The starting design is a 65-residue minibinder that sets two helices against its target, the ferric uptake regulation protein of a Planctomycetota bacterium. All structures here are models, and the effects on binding are estimates that no experiment has tested.

The target sequence, which may be one domain of the protein: MVPPGESSESCPVEIENELSIVEREMRRRGYRWTAQRQLIARVALSDHSHYSADELMELCRSHDARVSRATVYRTLAMLEDAGFVEGLDTGDGGRKFEHTLGHDHHDHMVCTQCGSITEFRDPELEQRQEAAAARHGFEIQSHSLKLFGRCRDCRSR

The starting binder: QSPLERLLPTLLDIHDIVVDALEDAKDKAGGEDAEKIQDIIYAVQRKFDGILAIILDLIAKEKNQ

The predicted pose of the binder on its target:
Amino acid sequence: MVPPGESSESCPVEIENELSIVEREMRRRGYRWTAQRQLIARVALSDHSHYSADELMELCRSHDARVSRATVYRTLAMLEDAGFVEGLDTGDGGRKFEHTLGHDHHDHMVCTQCGSITEFRDPELEQRQEAAAARHGFEIQSHSLKLFGRCRDCRSR
Amino acid sequence: QSPLERLLPTLLDIHDIVVDALEDAKDKAGGEDAEKIQDIIYAVQRKFDGILAIILDLIAKEKNQ
């Protein structure tokens, strides 16, 4: 058995470990771990970009044309509810999702006009968050900051 | 919060209930019967695909007004 956190872990090993966690959580919630649900979870957790539900469906159907729309939407909702993906409302009325686990923790700037998403990480901001938490006797276990505004392109008209 | 937006979760629940029951029946069957039940699952899912596509299009039109 390979201990957790060894350097021998690879991208394929990380996704398989996460998929086994997803399987356990899905079964705990009363869902069957069907072939379609496995494919959808694998695609959703392997994509390094942000995607809409329809974009996820199209990508899944490129692997298996019989993938049902209902199953995509339900699997994505379960993944979001359980924290495997994070949903972001965009300024154009749409909604995008991104894989939470297996990526560096980072914050987001969301353009309310065009919906573009810029990921960022600021160590000084993290230090200030830790200092504020310490003043209140609070231990931070995770954080996610979202800034909503207008991107450079939208500001230039 | 339109009536069509409220309907979506219910339709997805119904799809899951029906498909999960058919998957249970498929597990208890074997051979050719399991294959026939799988064909039923695909047929159900194709019908829900059509229904959901229409509803989602109508919701999108409501939001553009």

The binder's first helix offers a row of acidic side chains to the target's arginines. D13 forms a salt bridge with target R74, D16 with R37 and R74, D20 with R37, and both D24 and D27 with R32. Binder L12 and H15 rest against the helix that carries target A70, while binder E23 lies along target R32 and T34.

On the binder's second helix, Y42 touches target R66, Q45 hydrogen-bonds to target Q36 and T71, and D49 reaches target R61 and the backbone of R69. Binder L52 and L56 add nonpolar contact around target R69, A70 and Y73.

Each variant is made from the current lead, initially this design, and compared with it. Mutations always refer to the binder.

## Variant 1: L11H and A53D

Should L11H and A53D be adopted, the target is predicted to be held more tightly. Binder A53 only grazes target R69, whereas aspartate brings a negative charge and forms a salt bridge with it. Position 11 has no lasting contact before or after, so the bridge is the likelier cause, although the mutations are not tested apart. Both enter the current lead.

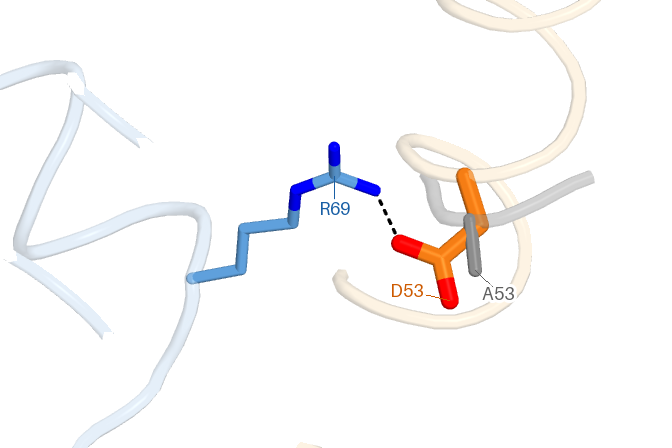
A53D beside target R69, with the old side chain in gray, the new one in orange and the target in blue. Only one of the repeated predictions is pictured each time, with dashes for its possible hydrogen bonds; some don't hold up in repeat predictions, and the text doesn't count them.

## Variant 2: Q45E and D53R

On this prediction, Q45E with D53R would make binding much weaker. The model finds no reliable placement for the binder, so there are no new contacts to read. Arginine at 53 would face the like charge of target R69, and glutamate at 45 lacks the amide hydrogens that glutamine can offer target Q36 and T71. Either could be costly, and neither is kept.

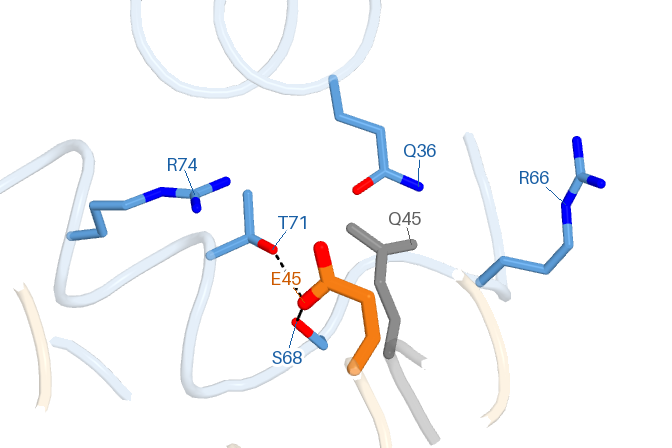
Q45E with target Q36, R66, S68, T71 and R74.

## Variant 3: Q45Y

The computed effect of Q45Y on binding is strongly negative. Tyrosine still touches target Q36 and S68, but glutamine's hydrogen bonds to Q36 and T71 are gone. This polar spot seems to suit a slim amide better than a bulky ring, and Q45 stays.

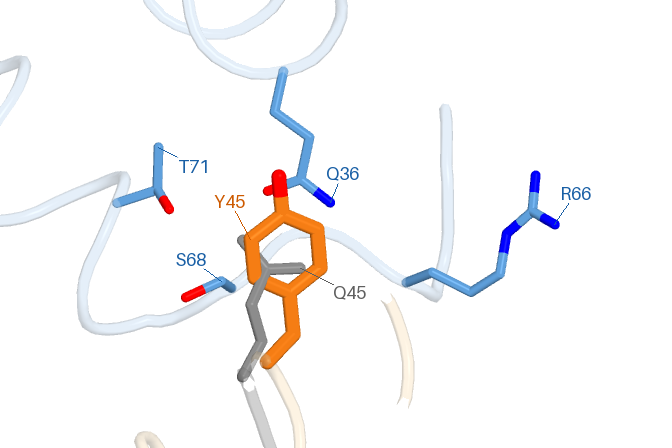
Q45Y among target Q36, R66, S68 and T71.

## Variant 4: D27E and D49E

The model says D27E with D49E greatly weakens the interface. Each side chain grows by one carbon and keeps its salt bridge, E27 to target R32 and E49 to target R61. However, E49 loses aspartate's contact with target S68 and its hydrogen bonds to the backbone of R69 and A70. Backbone groups have little freedom to follow a displaced carboxylate, which makes position 49 the main suspect. The pair is dropped.

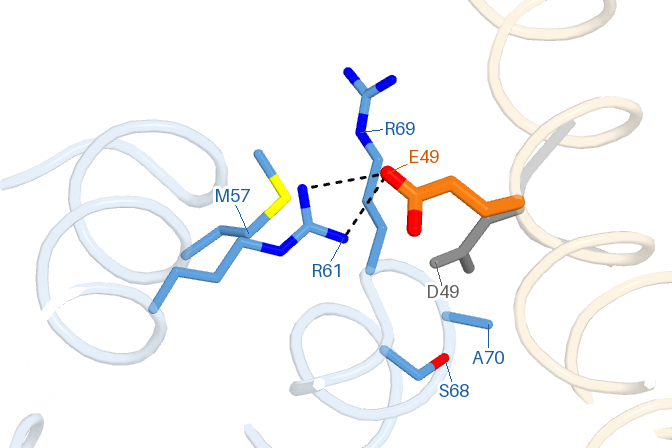
D49E near target R61, S68, R69 and A70.

## Variant 5: D24M and D27K

Should D24M and D27K be adopted, the modeled hold on the target becomes far weaker. Both aspartates form salt bridges with target R32. Methionine merely leans on that arginine, lysine brings a positive charge close to it, and binder E23 loses its contact there too. Trading attraction for repulsion plausibly explains the loss, and the current lead is unchanged.

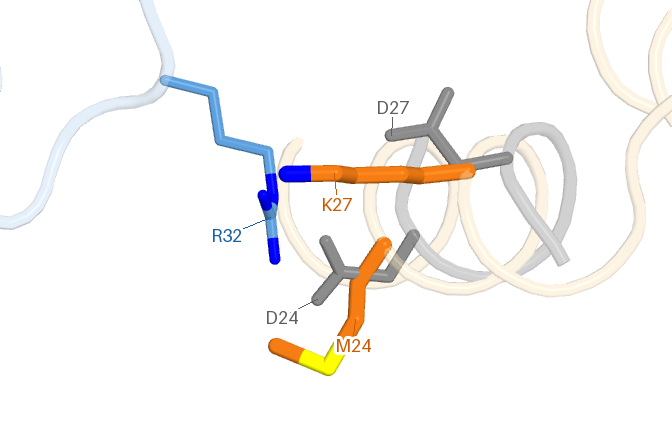
D24M and D27K around target R32.

## Variant 6: H15F

On this prediction, H15F would make binding stronger. Both rings lie against target A70 and T71, but phenylalanine is nonpolar and probably a better match for their methyl groups. Elsewhere, binder D49 gains a hydrogen bond to target S68, while binder Q45 loses its bond to target T71. F15 joins the current lead.

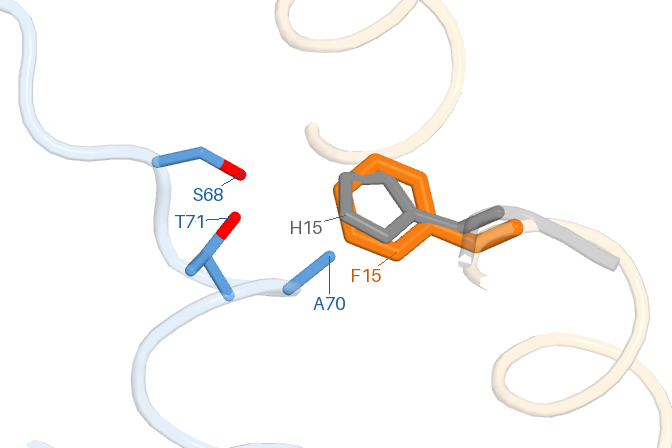
H15F beside target S68, A70 and T71.

## Variant 7: L52D

The predicted effect of L52D on binding is sharply negative. Leucine sits against target R69 and A70, and with aspartate the complex cannot be modeled with confidence. A nearby arginine does not guarantee a good site for an acid: this position probably needs to cover nonpolar surface, where burying a charge is expensive. L52 is retained.

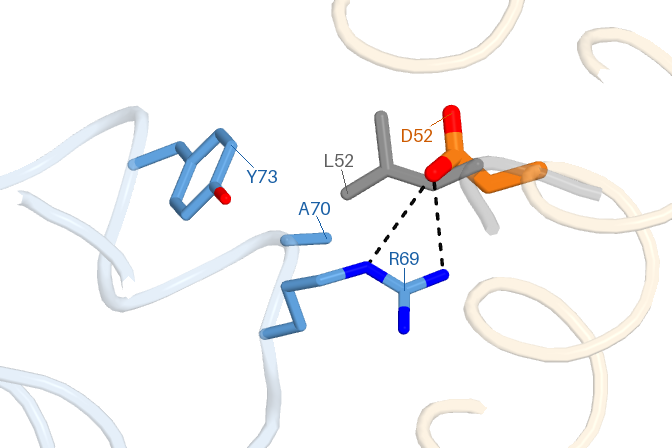
L52D with target R69, A70 and Y73.

## Variant 8: E23I and L52D

The model says E23I with L52D severely weakens the interface. Binder E23 lies along target R32 and T34 in the current lead, but the variant has no trustworthy bound arrangement. L52D does this much alone, so we learn little about isoleucine at 23. Neither mutation goes forward.

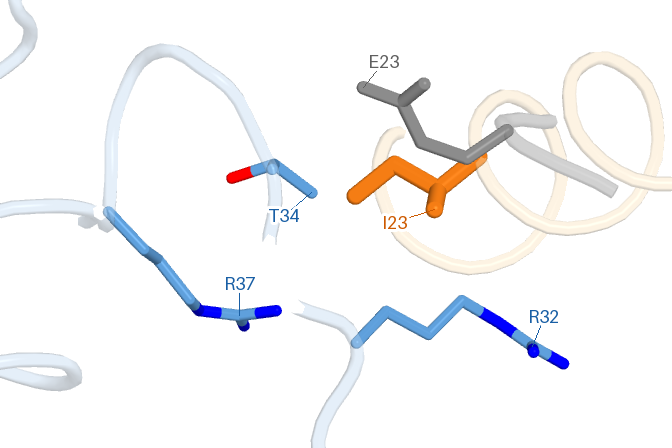
E23I near target R32, T34 and R37.

## Variant 9: L12Q and D24E

Should L12Q and D24E be adopted, the target is expected to be held more weakly. Polar glutamine at 12 keeps leucine's contact with target R74 but loses the one with A70, and binder D13 no longer bridges to R74. Glutamate at 24 hardly reaches target R32, despite keeping its charge. Both sites give something up, so the cost cannot be assigned to one, and both are left as they were.

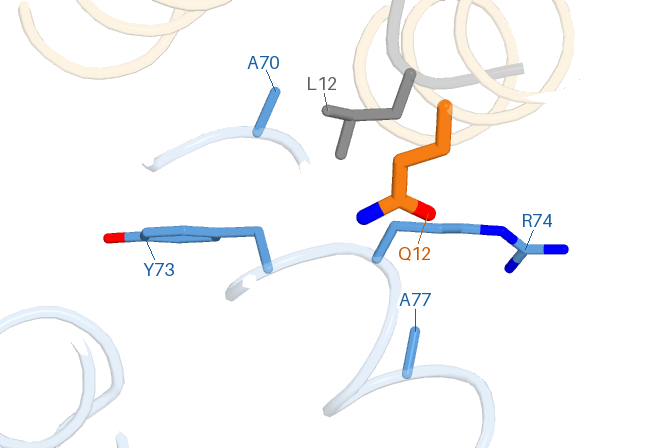
L12Q beside target A70, Y73, R74 and A77.

## Variant 10: D27Q and L52Y

On this prediction, D27Q with L52Y would make binding far weaker. Neutral glutamine at 27 reduces the salt bridge with target R32 to a hydrogen bond. Tyrosine at 52 touches target R69 and Y73 but leaves A70, and binder L56 loses its own contact with Y73. The missing charge, a ring too large for its place, or both may be responsible. The current lead stands.

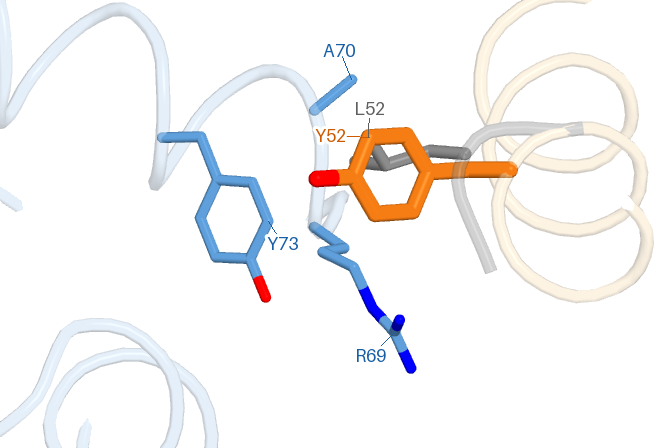
L52Y against target R69, A70 and Y73.

## Variant 11: D24Q and L56P

The modeled effect of D24Q with L56P on binding is heavily negative. Q24 gives up the salt bridge and only brushes target R32, while P56 loses leucine's contact with target Y73. Proline also lacks the backbone hydrogen needed for helical bonding, so it may distort the binder's second helix. Both mutations are discarded.

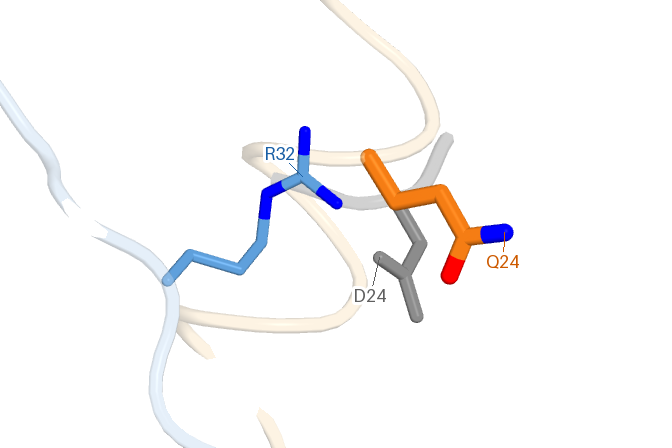
D24Q near target R32.

## Variant 12: Y42F and L56I

The model says Y42F with L56I leaves the interface about as strong as before. In the current lead, Y42 both touches and hydrogen-bonds to target R66, and phenylalanine keeps only the touch. Isoleucine at 56 meets target Y73 as leucine does. The hydroxyl thus appears dispensable, and the two aliphatic side chains look interchangeable. With no clear gain, neither change is adopted.

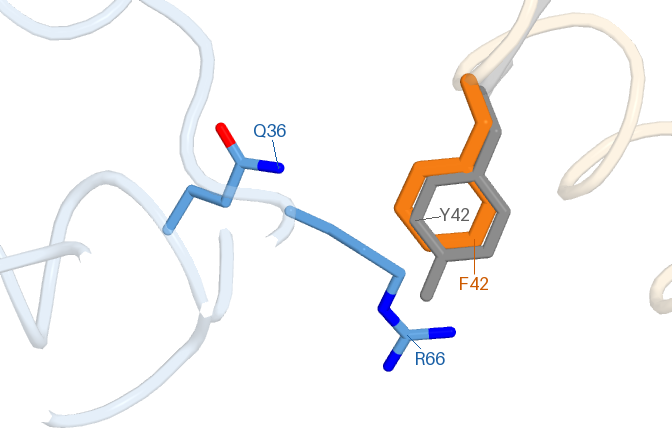
Y42F with target Q36 and R66.

## Variant 13: D16W and K47I

Should D16W and K47I be adopted, the model expects the target to be held more tightly. Binder D16 gives up salt bridges to target R37 and R74, and tryptophan instead nestles among M26, Y31, R37, R74, T75 and M78. Arginines can accommodate a broad ring along their carbon chains and flat charged ends, and the methionines and tyrosine add hydrophobic surface.

Binder D20 also gains a hydrogen bond to the backbone of target R32, while binder D49 loses its bridge to target R61. Position 47 stays clear of the target, so W16 probably drives the gain, though it is not tested alone. Both mutations pass into the current lead.

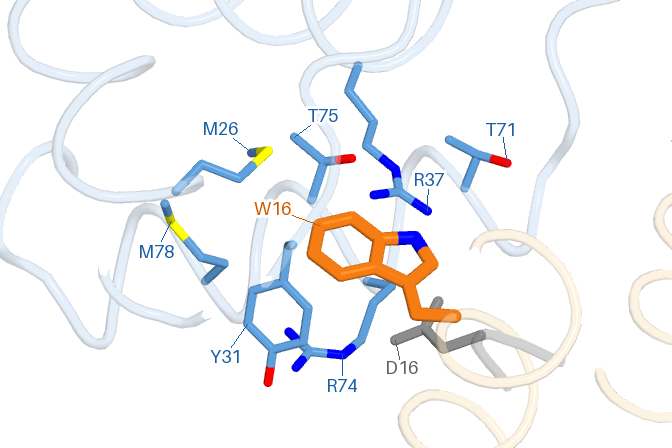
D16W among target M26, Y31, R37, R74, T75 and M78.

## Variant 14: W16D and D24A

On this prediction, W16D with D24A would make binding weaker. Aspartate at 16 recovers its bridges to target R37 and R74 but abandons M26, Y31, T75 and M78. Alanine at 24 loses the bridge to target R32. The result fits a preference for a large ring at 16, although the second mutation clouds the comparison. W16 and D24 remain.

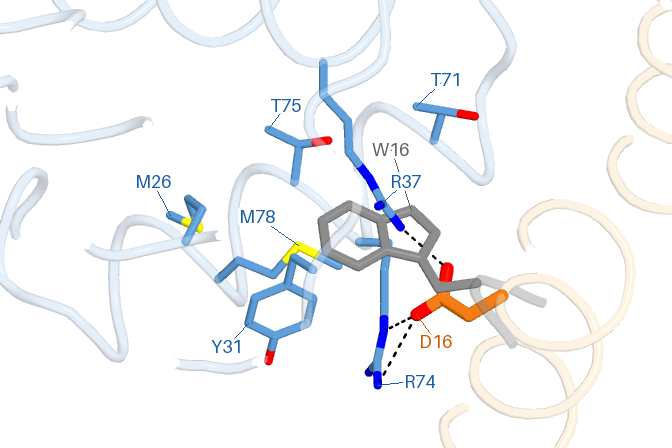
W16D with target M26, Y31, R37, R74, T75 and M78.

## Variant 15: E23Y and D24W

The predicted effect of E23Y with D24W on binding is roughly neutral. Tyrosine takes over glutamate's contacts with target R32 and T34, while tryptophan at 24 scarcely meets R32 and binder W16 slips from target M78. Two negative charges go at little apparent net cost, perhaps because binder D27 still pairs with R32. The current lead is kept.

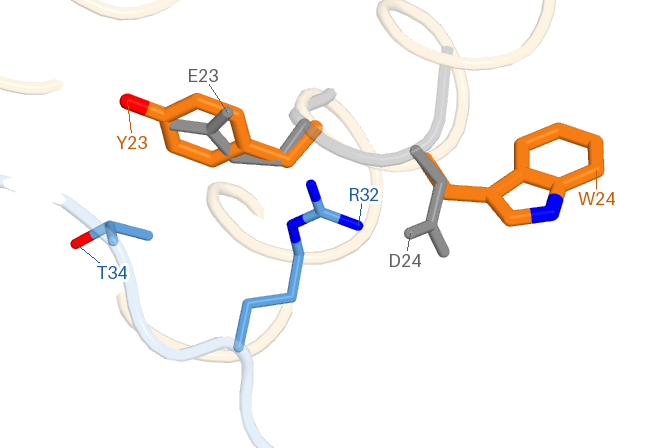
E23Y and D24W beside target R32 and T34.

## Variant 16: A60K

The model says A60K leaves the strength of the interface essentially intact. Neither alanine nor lysine at this position on the second helix makes consistent contact with the target, so the added charge presumably has little to act on. A60 stays.

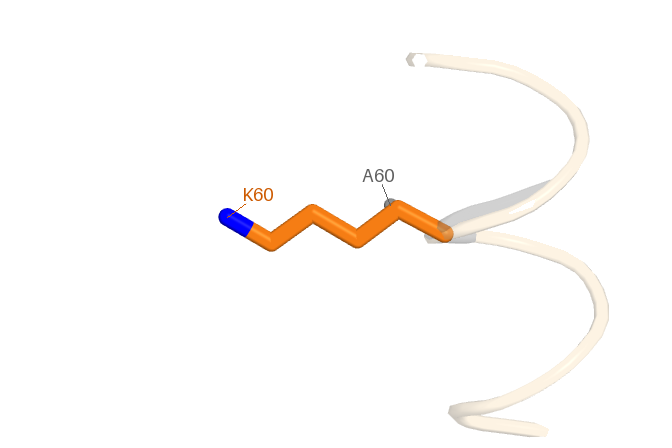
A60K, with no target residue close enough to be drawn.

## Variant 17: D24A and D27E

Should D24A and D27E be adopted, the target is predicted to be held about as tightly. Alanine at 24 gives up its salt bridge to target R32, while glutamate at 27 preserves its own. One acidic partner here seems to be enough. This also points toward D49E as the problem in variant 4 and W16D in variant 14. The pair offers no advantage and is set aside.

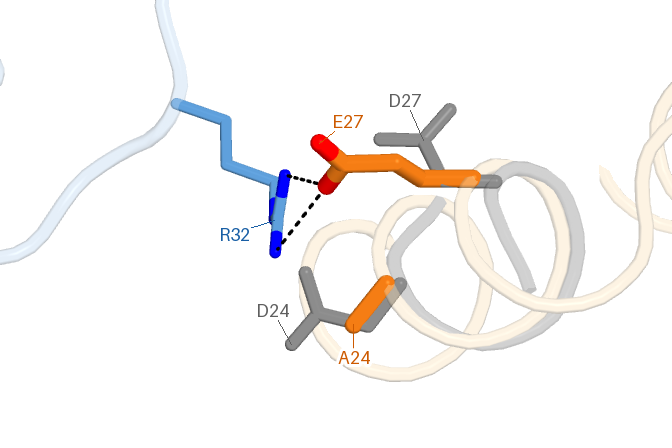
D24A and D27E around target R32.

## Variant 18: D20W and D49W

On this prediction, D20W with D49W would make binding much weaker. No dependable model of the complex emerges. In the current lead, D20 bridges to target R37 and bonds to the backbone of R32, while D49 bonds to target S68 and the backbone of R69 and A70. Tryptophan cannot stand in for a carboxylate and may crowd either site, but their shares of the loss are unknown. Neither mutation is kept.

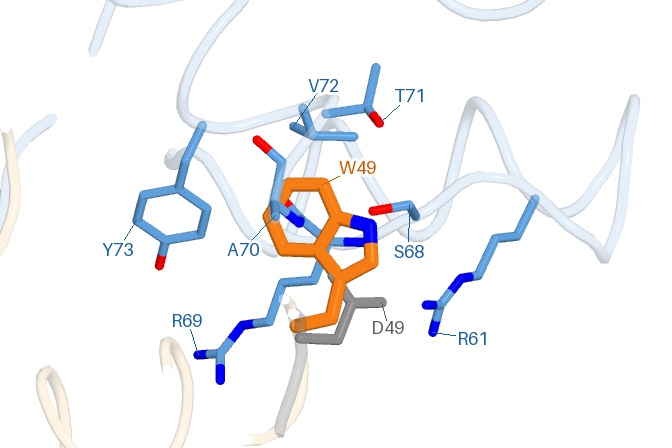
D49W laid onto the current lead's pose, near target R61, S68, R69, A70 and T71.

## The resulting design

The best design overall is variant 13, which carries L11H, H15F, D16W, K47I and A53D. It is predicted to bind far better than the starting design, and its interface is modeled with confidence.

Its sequence: QSPLERLLPTHLDIFWIVVDALEDAKDKAGGEDAEKIQDIIYAVQRIFDGILDIILDLIAKEKNQ

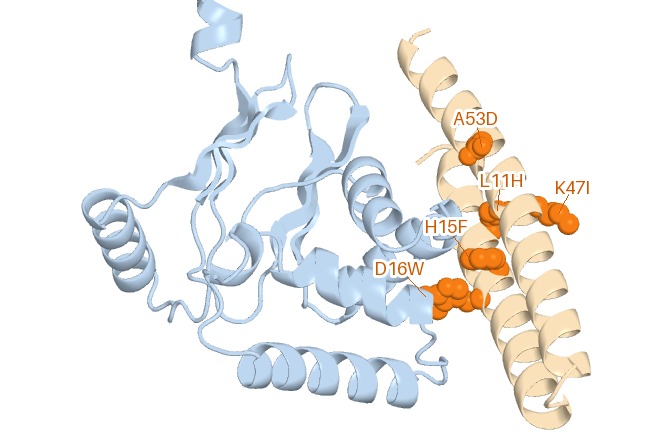
The final complex, with the target in pale blue, the binder in pale orange and side chains that differ from the start as orange spheres.

## What this target wants

The predictions favor a nonpolar center surrounded by well-placed acids. On the binder's first helix, that means tryptophan at 16 against target M26, Y31, M78 and the neighboring arginines, phenylalanine at 15 over target A70 and T71, and probably leucine at 12. On the second, they favor leucine at 52 and leucine or isoleucine at 56, toward target Y73.

Among the binder's polar positions, the predictions favor glutamine at 45 for target Q36, a short aspartate at 49 for target S68 and the adjoining backbone, and aspartate at 53 for target R69. Either acid appears to serve at 27, opposite target R32. Binder D13 and D20 keep their bridges to target R74 and R37, though neither is tested alone. Binder positions 23, 24 and 60 look more forgiving, and 42 accepts phenylalanine.

The models argue against an acid at 52 and tyrosine at 45. With less certainty, since these changes come in pairs, they also discourage positive charges facing target R32 or R69, larger side chains at binder positions 20, 49 and 52, and proline in the second helix. Even on this arginine-rich surface, a side chain's fit appears to matter as much as its charge.